# Shaping a minibinder for a fungal NYN domain

The binder covered two neighbouring patches on an NYN domain-containing protein from Agaricomycetes: a largely hydrophobic surface where helix meets sheet, and an exposed phenylalanine with aspartates nearby.

Target sequence: MSSPAASTNNFAAEPRVGILAEPRVGIFWDYENCPTPAGVPGYIVAERIRDAAHKFGPISIFKAYLELSTVNITPKMINLRSELQSSGVSLTDCPRAPNRKDVVDKMLLVDMLAFAMDNPAPAVIMLISGDRDFAYAVSVLRHRKYDVVLVIPPQDAHITLRSQATVALDWRFDILNQDNPPVNGRRR

Starting binder, 68 residues: MSNLEPLFTFDGVRIYRDGDTEYARPADSDRFEELNPETASDRFTSNLPEFRFMLRAYGLDDLLRGAR

Backbone model:
């Protein structure tokens, strides 16, 4: 039974925007802000990020931003690169000049905006960072009807950034599945 | 051994699932409270659209059935 050829009197078949009718998801990972924990392979962390992002729609881009070009690369860093790349994470090398942390922010920022230019709203941007320097960009995206899912480390809940996002997820609980139930009198 | 599946954090509250039932645990509490449409709506009244966004993502639309 064929149905596509029967749409003679409607619009020339409804446009199939992308592969799915769901909003596209772009994942932009500021690695230094939310690094992989010790003892957990990078491919496991990437899988967990992808599982969380898939809740919001099909993933069209997954980028991580970190310094890859160092004079003394360690075996741990070599393994990390391999584990992330083999799991489909696009690594963006952010060479650091001394005292210049802003290179990562600029590259990530440009890529988020380019994603928005390539994927008209509605679409979802998953930003993995607690850096308040992204607050303005997130505000602009929200005003343009993009949803921003912010993933932040627990100790960095800066209100300026958090208040602009659609929702904020906890890096340890929501991504890493680290459920630390409250204990007697212990502070978190 | 917990059967609770962690789902997501929303507004300082951690959401879990055990079988067909969802539970809420405020981050500074050791108590799990069962969620149903009335208690979920009442608890997240000030951020209901954002909570619905998360529920939709997790396939939990029914948690707010009948709530606005």
């Amino acid at each position: 039974m064929s149905s596509p050829a029967a749409s003679t009197n409607n619009f020339a078949a409804e446009p199939r925007v992308g592969i799915l009718a769901e909003p596209r998801v772009g994942i932009f990972w500021d690695y230094e802000n939310c690094p992989t924990p010790a003892g957990v392979p990078g491919y496991i962390v990437a899988e967990r990020i992808r599982d969380a992002a898939h809740k919001f729609g099909p993933i069209s881009i997954f980028k991580a931003y970190l310094e890859l070009s160092t004079v003394n690369i360690t075996p741990k860093m070599i393994n990390l690169r391999s584990e992330l790349q083999s799991s489909g994470v696009s690594l963006t090398d952010c060479p650091r000049a001394p005292n210049r942390k802003d290179v990562v922010d600029k590259m990530l920022l440009v890529d988020m905006l380019a994603f928005a230019m390539d994927n008209p709203a509605p679409a979802v941007i998953m930003l993995i960072s607690g850096d308040r320097d992204f607050a303005y960009a997130v505000s602009v995206l929200r005003h343009r009807k993009y949803d921003v899912v912010l993933v932040i480390p627990p100790q960095d809940a800066h209100i300026t950034l958090r208040s602009q996002a659609t929702v904020a997820l906890d890096w340890r609980f929501d991504i890493l599945n680290q459920d630390n139930p409250p204990v007697n009198g212990r502070r978190r | 051994m917990s059967n609770l599946e962690p789902l997501f954090t929303f507004d300082g509250v951690r959401i879990y699932r055990d079988g067909d039932t969802e539970y809420a645990r405020p981050a500074d509490s050791d108590r799990f409270e069962e969620l149903n449409p009335e208690t979920a709506s009442d608890r997240f009244t000030s951020n209901l659209p954002e909570f619905r966004f998360m529920l939709r993502a997790y396939g939990l639309d029914d948690l707010l059935r009948g709530a606005r």

In the starting model, the binder's second helix laid Phe53, Met54, Ala57 and Tyr58 across the first patch, around target Lys55, Phe56 and Val167. Its sheet met the second patch at target Phe173, Asp174 and Asp179.

All structures were computed, and every effect on binding reflects a prediction model's judgement of the interface, not a measurement. Each step applied a pair of swaps to the baseline, the best design up to that point.

## The binder's sheet and second helix

Step 1, Arg14→Glu with Asp30→Gly, was predicted to impair binding severely. The variant could not be placed reliably on the target. Binder Arg14 had rested against target Phe173 and formed a salt bridge with Asp179, so a glutamate probably turned attraction into repulsion. Binder Asp30 had only grazed target Pro182, though glycine may have loosened its loop.

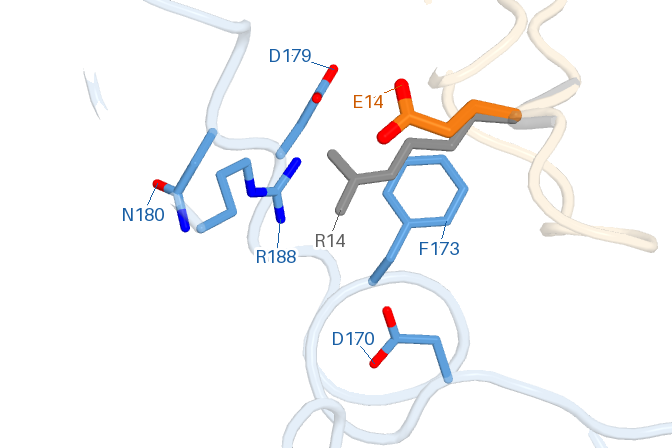
Arg14→Glu, laid onto the baseline pose near target Phe173 and Asp179, with the old side chain gray, the new one orange and target residues blue. Here and below, any dashes link polar atoms that lie close in one sampled model; the text follows the consensus of the predictions, so the two can differ.

In step 2, Ala27→Gly and Tyr58→Thr gave a large predicted loss. No dependable pose emerged. Binder Tyr58 had lain against target Lys55, a contact that a short threonine would struggle to reach, while binder Ala27 had just brushed target Pro182. Either lost packing or a more flexible loop could have been responsible.

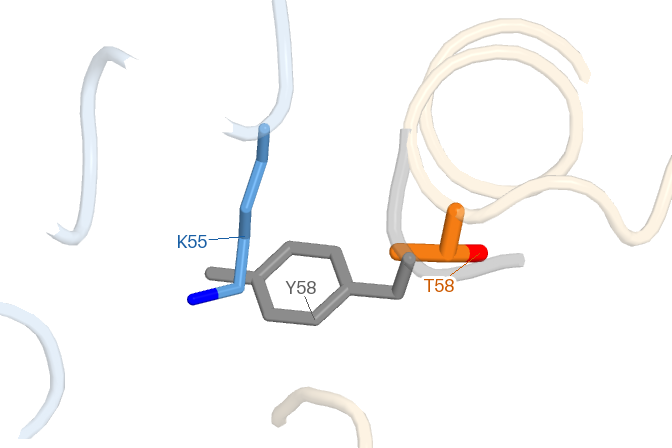
Tyr58→Thr beside target Lys55.

Step 3 paired Arg25→Glu with Phe53→Arg and was predicted to diminish binding sharply. The docking again became uncertain. Binder Phe53 had nestled among target Phe56, Asp147, Val149, Thr166 and Val167, a mostly nonpolar site that seems ill suited to a charge. Binder Arg25 had been salt-bridged to target Asp179, which glutamate would be expected to repel.

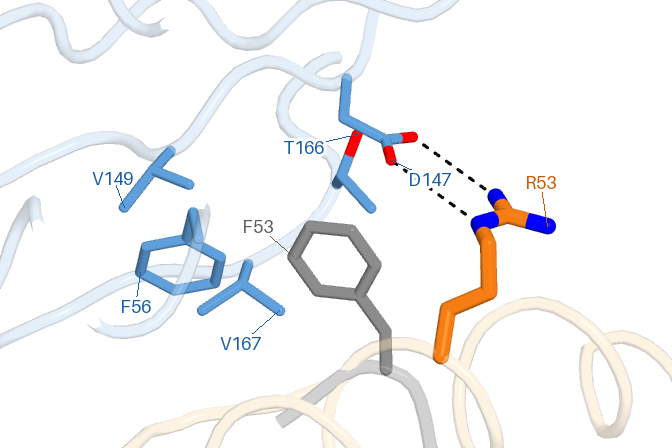
Phe53→Arg among target Phe56, Asp147, Val149, Thr166 and Val167.

Thr9→Ser and Phe32→Tyr, in step 4, were predicted to improve binding. On the binder's first strand, Ser9 kept threonine's backbone and side-chain hydrogen bonds to target Asp174 and added contact with Phe173. Dropping the methyl group may have let it sit closer. Binder position 32 made no consistent target contact with either ring, but an indirect contribution could not be excluded. Both swaps entered the baseline.

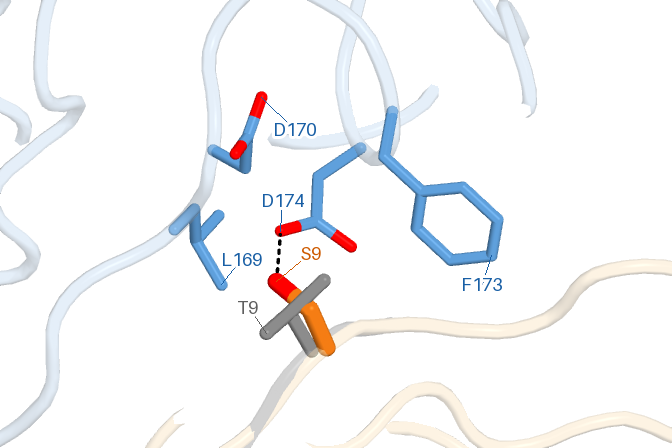
Thr9→Ser beside target Phe173 and Asp174.

Step 5 brought Arg25→Met and Phe53→Trp, and a heavy predicted loss. The model settled on no convincing complex. Methionine could not replace binder Arg25's salt bridge to target Asp179, and tryptophan may have been too bulky for the site around target Phe56 and Val149. As in step 3, the two positions changed together, so their effects could not be separated.

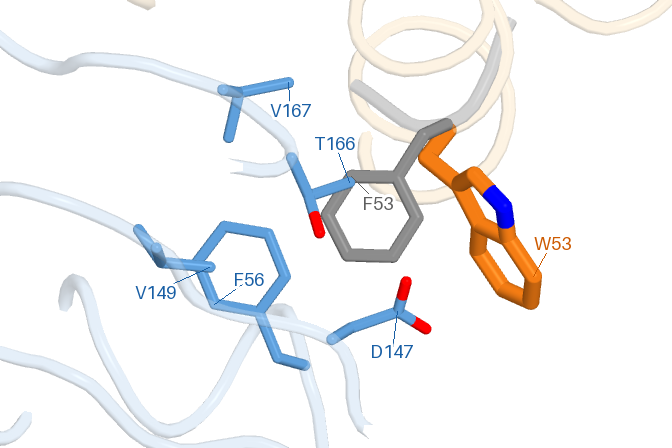
Phe53→Trp, laid onto the baseline pose among target Phe56, Val149 and Val167.

## The fourth strand and other edges of the interface

Step 6, Arg31→Glu with Glu50→Asn, was predicted to boost binding. Binder Arg31, on the fourth strand, had lacked a stable partner, whereas Glu31 formed salt bridges with Arg186 and Arg188 in the target's C-terminal tail. On the second helix, Glu50 had only skimmed target Thr166 and Val167; Asn50 leaned on Thr166 and hydrogen-bonded to its backbone.

Elsewhere, binder Leu4 and Asp18 engaged target Arg187, and binder Phe10 reached Val167. Reversing a charge beside an arginine-rich tail plausibly helped recruit it, though the asparagine may have mattered as well. Both swaps were carried forward.

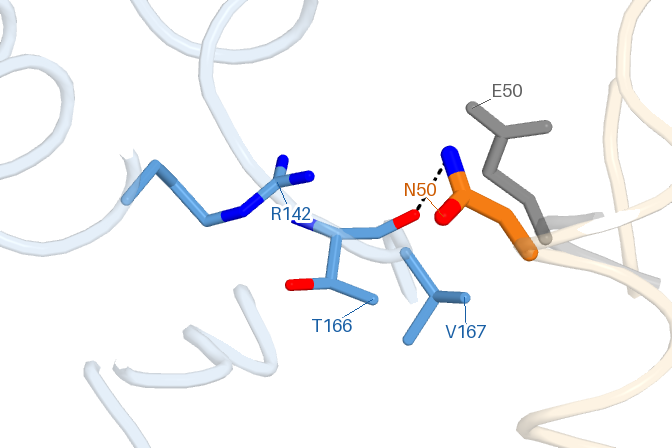
Glu50→Asn near target Arg142, Thr166 and Val167.

Predicted binding fell steeply with Phe8→Ala and Glu33→Ile in step 7. No trustworthy pose remained. Binder Phe8 had made only glancing contact with target Phe173 and Asp174, as had binder Glu33 with Arg188, so the contacts explained little. Removing the ring may have unsettled the binder's own fold.

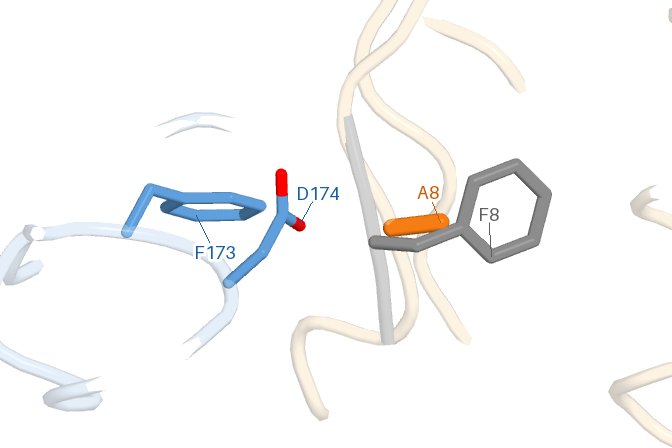
Phe8→Ala near target Phe173 and Asp174.

Step 8 introduced Tyr16→Trp and Tyr32→Trp, for a large predicted loss. Binder Trp16 still touched target Phe173, but gave up tyrosine's hydrogen bond to Asp179 and lay against Asn180, Pro181 and Pro182. In the current baseline, binder Tyr32 rested on target Gly185 and Arg187 and made backbone hydrogen bonds with Arg186 and Arg188, pairing the tail with the binder's sheet.

Trp32 touched target Pro182, Arg186 and Arg187 but lost that pairing, and binder Leu4 and Asp18 released Arg187. The larger rings apparently offered surface contact at the expense of well-aligned polar bonds.

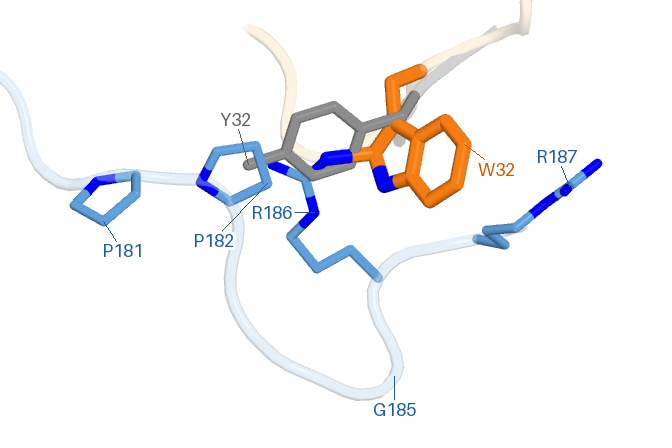
Tyr32→Trp beside target Pro182, Gly185, Arg186 and Arg187.

In step 9, Phe10→Ile and Glu31→Asp were predicted to impair binding greatly. Binder Ile10 no longer held the contact with target Val167. Binder Asp31 kept the salt bridge to target Arg186 but not to Arg188, suggesting that both replacements lacked reach. Relief of a like-charge approach between binder Arg43 and target Arg188 evidently did not compensate.

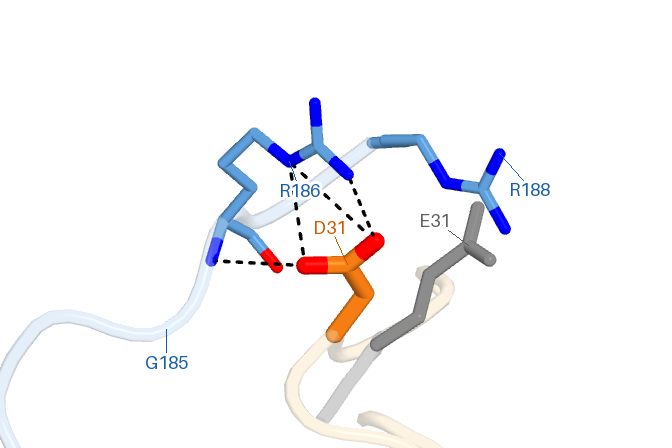
Glu31→Asp near target Arg186 and Arg188.

## Around the target's Asp179 and arginine tail

Leu4→Gln accompanied Arg14→Glu in step 10, and the predicted loss was severe. The binder's position was left unresolved. Its Leu4 had lain along target Arg187, and its Arg14 had paired with Asp179. The echo of step 1 strengthened the suspicion that an acid at position 14 was unwelcome, although that swap was never tried alone.

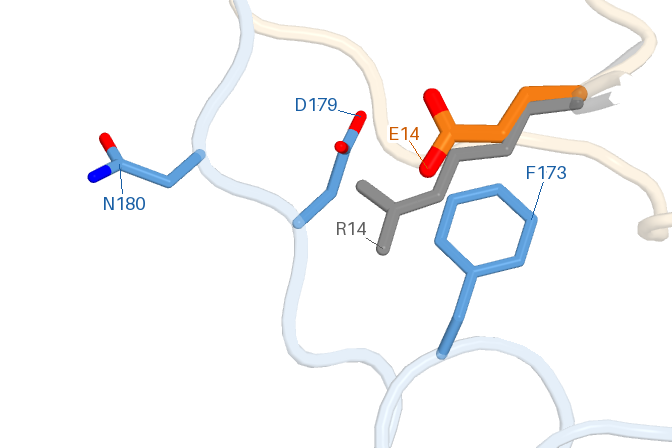
Arg14→Glu, laid onto the baseline pose beside target Phe173, Asp179 and Asn180.

Step 11, Tyr23→Trp with Asp30→Glu, left predicted binding essentially unchanged. Binder Trp23 stayed against target Arg187 without tyrosine's hydrogen bond. Binder Glu30 kept its contact with target Pro182 and its backbone bond to Arg186, but lost the salt bridge to that arginine. Those side-chain bonds seemed dispensable while packing and backbone pairing survived. The baseline stood.

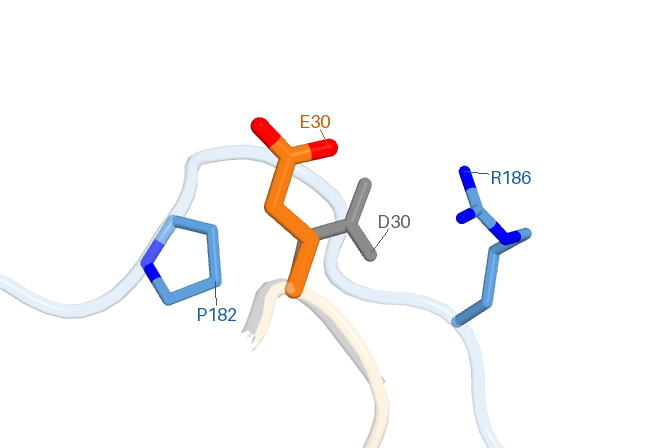
Asp30→Glu beside target Pro182 and Arg186.

With Arg14→Gln and Tyr32→Phe, step 12 was predicted to diminish binding. Binder Gln14 still touched target Phe173 but had no charge to offer Asp179. Binder Phe32 lost its steady hold on the tail, and binder Leu4 and Tyr23 no longer lay against target Arg187. The tyrosine hydroxyl may have helped organize this edge, but the lost salt bridge could also account for the result.

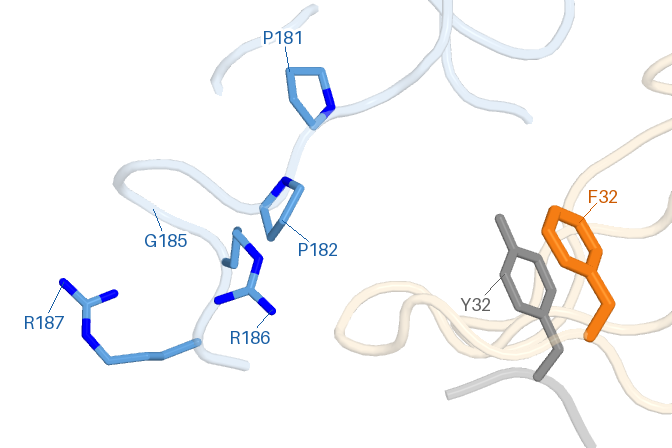
Tyr32→Phe near target Gly185, Arg186 and Arg187.

## The first strand and the wider contact surface

Step 13 combined Ser9→Asn and Asp18→Trp, giving a predicted loss. Binder Asn9 touched target Asp170 and Phe173 and retained the backbone bond to Asp174, but serine's side-chain bond was gone. Binder Trp18 lay against target Arg187 where aspartate had made a salt bridge, and binder Leu4 shifted from Arg187 to Pro181. Added bulk seemed a poor exchange for those polar contacts.

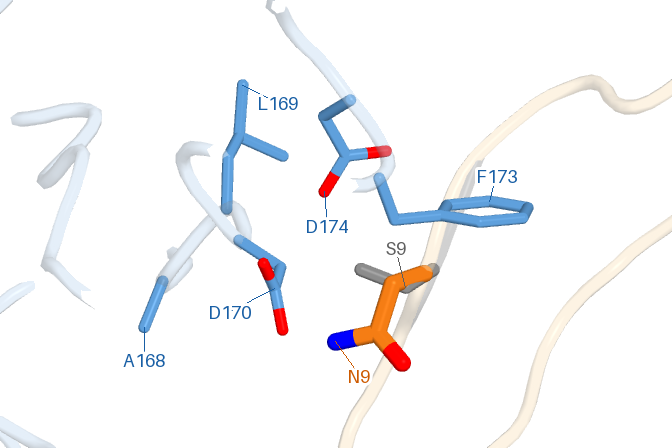
Ser9→Asn near target Asp170, Phe173 and Asp174.

In step 14, Glu34→Trp and Ala57→Trp were predicted to impair binding drastically. The model found no secure arrangement. Binder Ala57 had sat against target Lys55 and Phe56, probably with little room for an indole. Binder Glu34 had made a backbone hydrogen bond with target Arg188, which a bulky side chain might have disturbed.

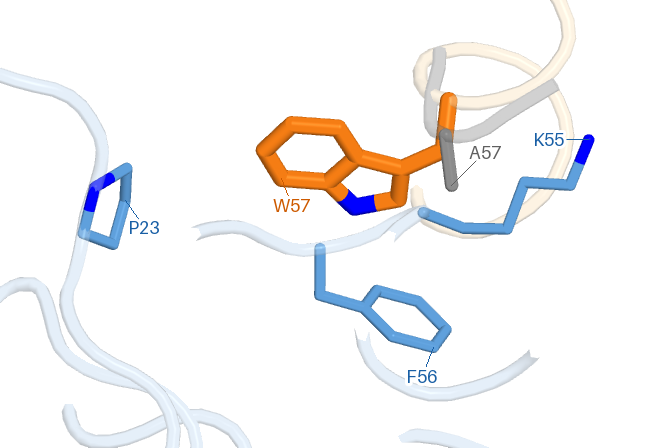
Ala57→Trp beside target Lys55 and Phe56.

Step 15, Ser9→Ala with Asp30→Glu, produced a large predicted loss. Binder Ala9 kept the contact with target Phe173 and the backbone bond to Asp174, but had no hydroxyl to donate. Binder Glu30 now only brushed target Gly185 and Arg186, and binder Tyr16 and Arg25 lost their hold on Asp179. Because Glu30 had been tolerated in step 11, suspicion fell on the missing hydroxyl, though that earlier variant also carried Trp23.

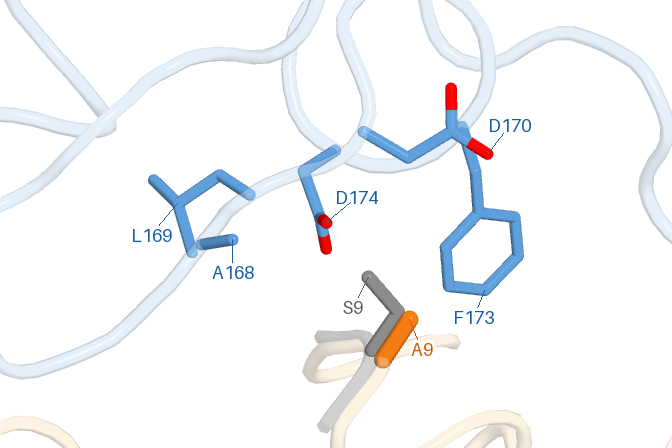
Ser9→Ala beside target Phe173 and Asp174.

## The resulting complex

The best design was the baseline from step 6, carrying Thr9→Ser, Arg31→Glu, Phe32→Tyr and Glu50→Asn. It showed a large predicted gain over the start, with a confidently modelled interface.

Final binder: MSNLEPLFSFDGVRIYRDGDTEYARPADSDEYEELNPETASDRFTSNLPNFRFMLRAYGLDDLLRGAR

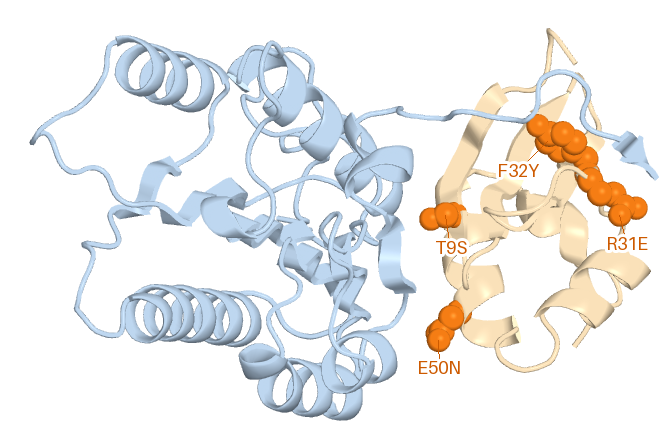
The whole final complex, with the target pale blue, the binder pale orange and side chains that differ from the start as orange spheres.

## What this target wants

Since the swaps came in pairs, these preferences are inferences. On the hydrophobic patch around target Phe56, Val149 and Val167, the predictions favored binder Phe53, Met54 and Phe10, with a small Ala57 and an aromatic Tyr58 beside target Lys55. A neutral Asn50 suited the backbone of target Thr166.

Around target Phe173, they favored a small hydroxyl at binder position 9 for Asp174, with Arg14, Arg25 and Tyr16 supplying positive charge and a hydrogen bond to Asp179.

For the target's Arg186–Arg188 tail, they favored backbone pairing through binder positions 30, 32 and 34, with tyrosine at 32, a long acidic side chain at 31, and Asp18 and Leu4 beside target Arg187.

The predictions argued against acids facing target Asp179, a charge at binder position 53, and trimming the binder's aromatic side chains. Tryptophan appeared tolerable at binder position 23, but every variant that introduced it elsewhere was predicted to bind less well.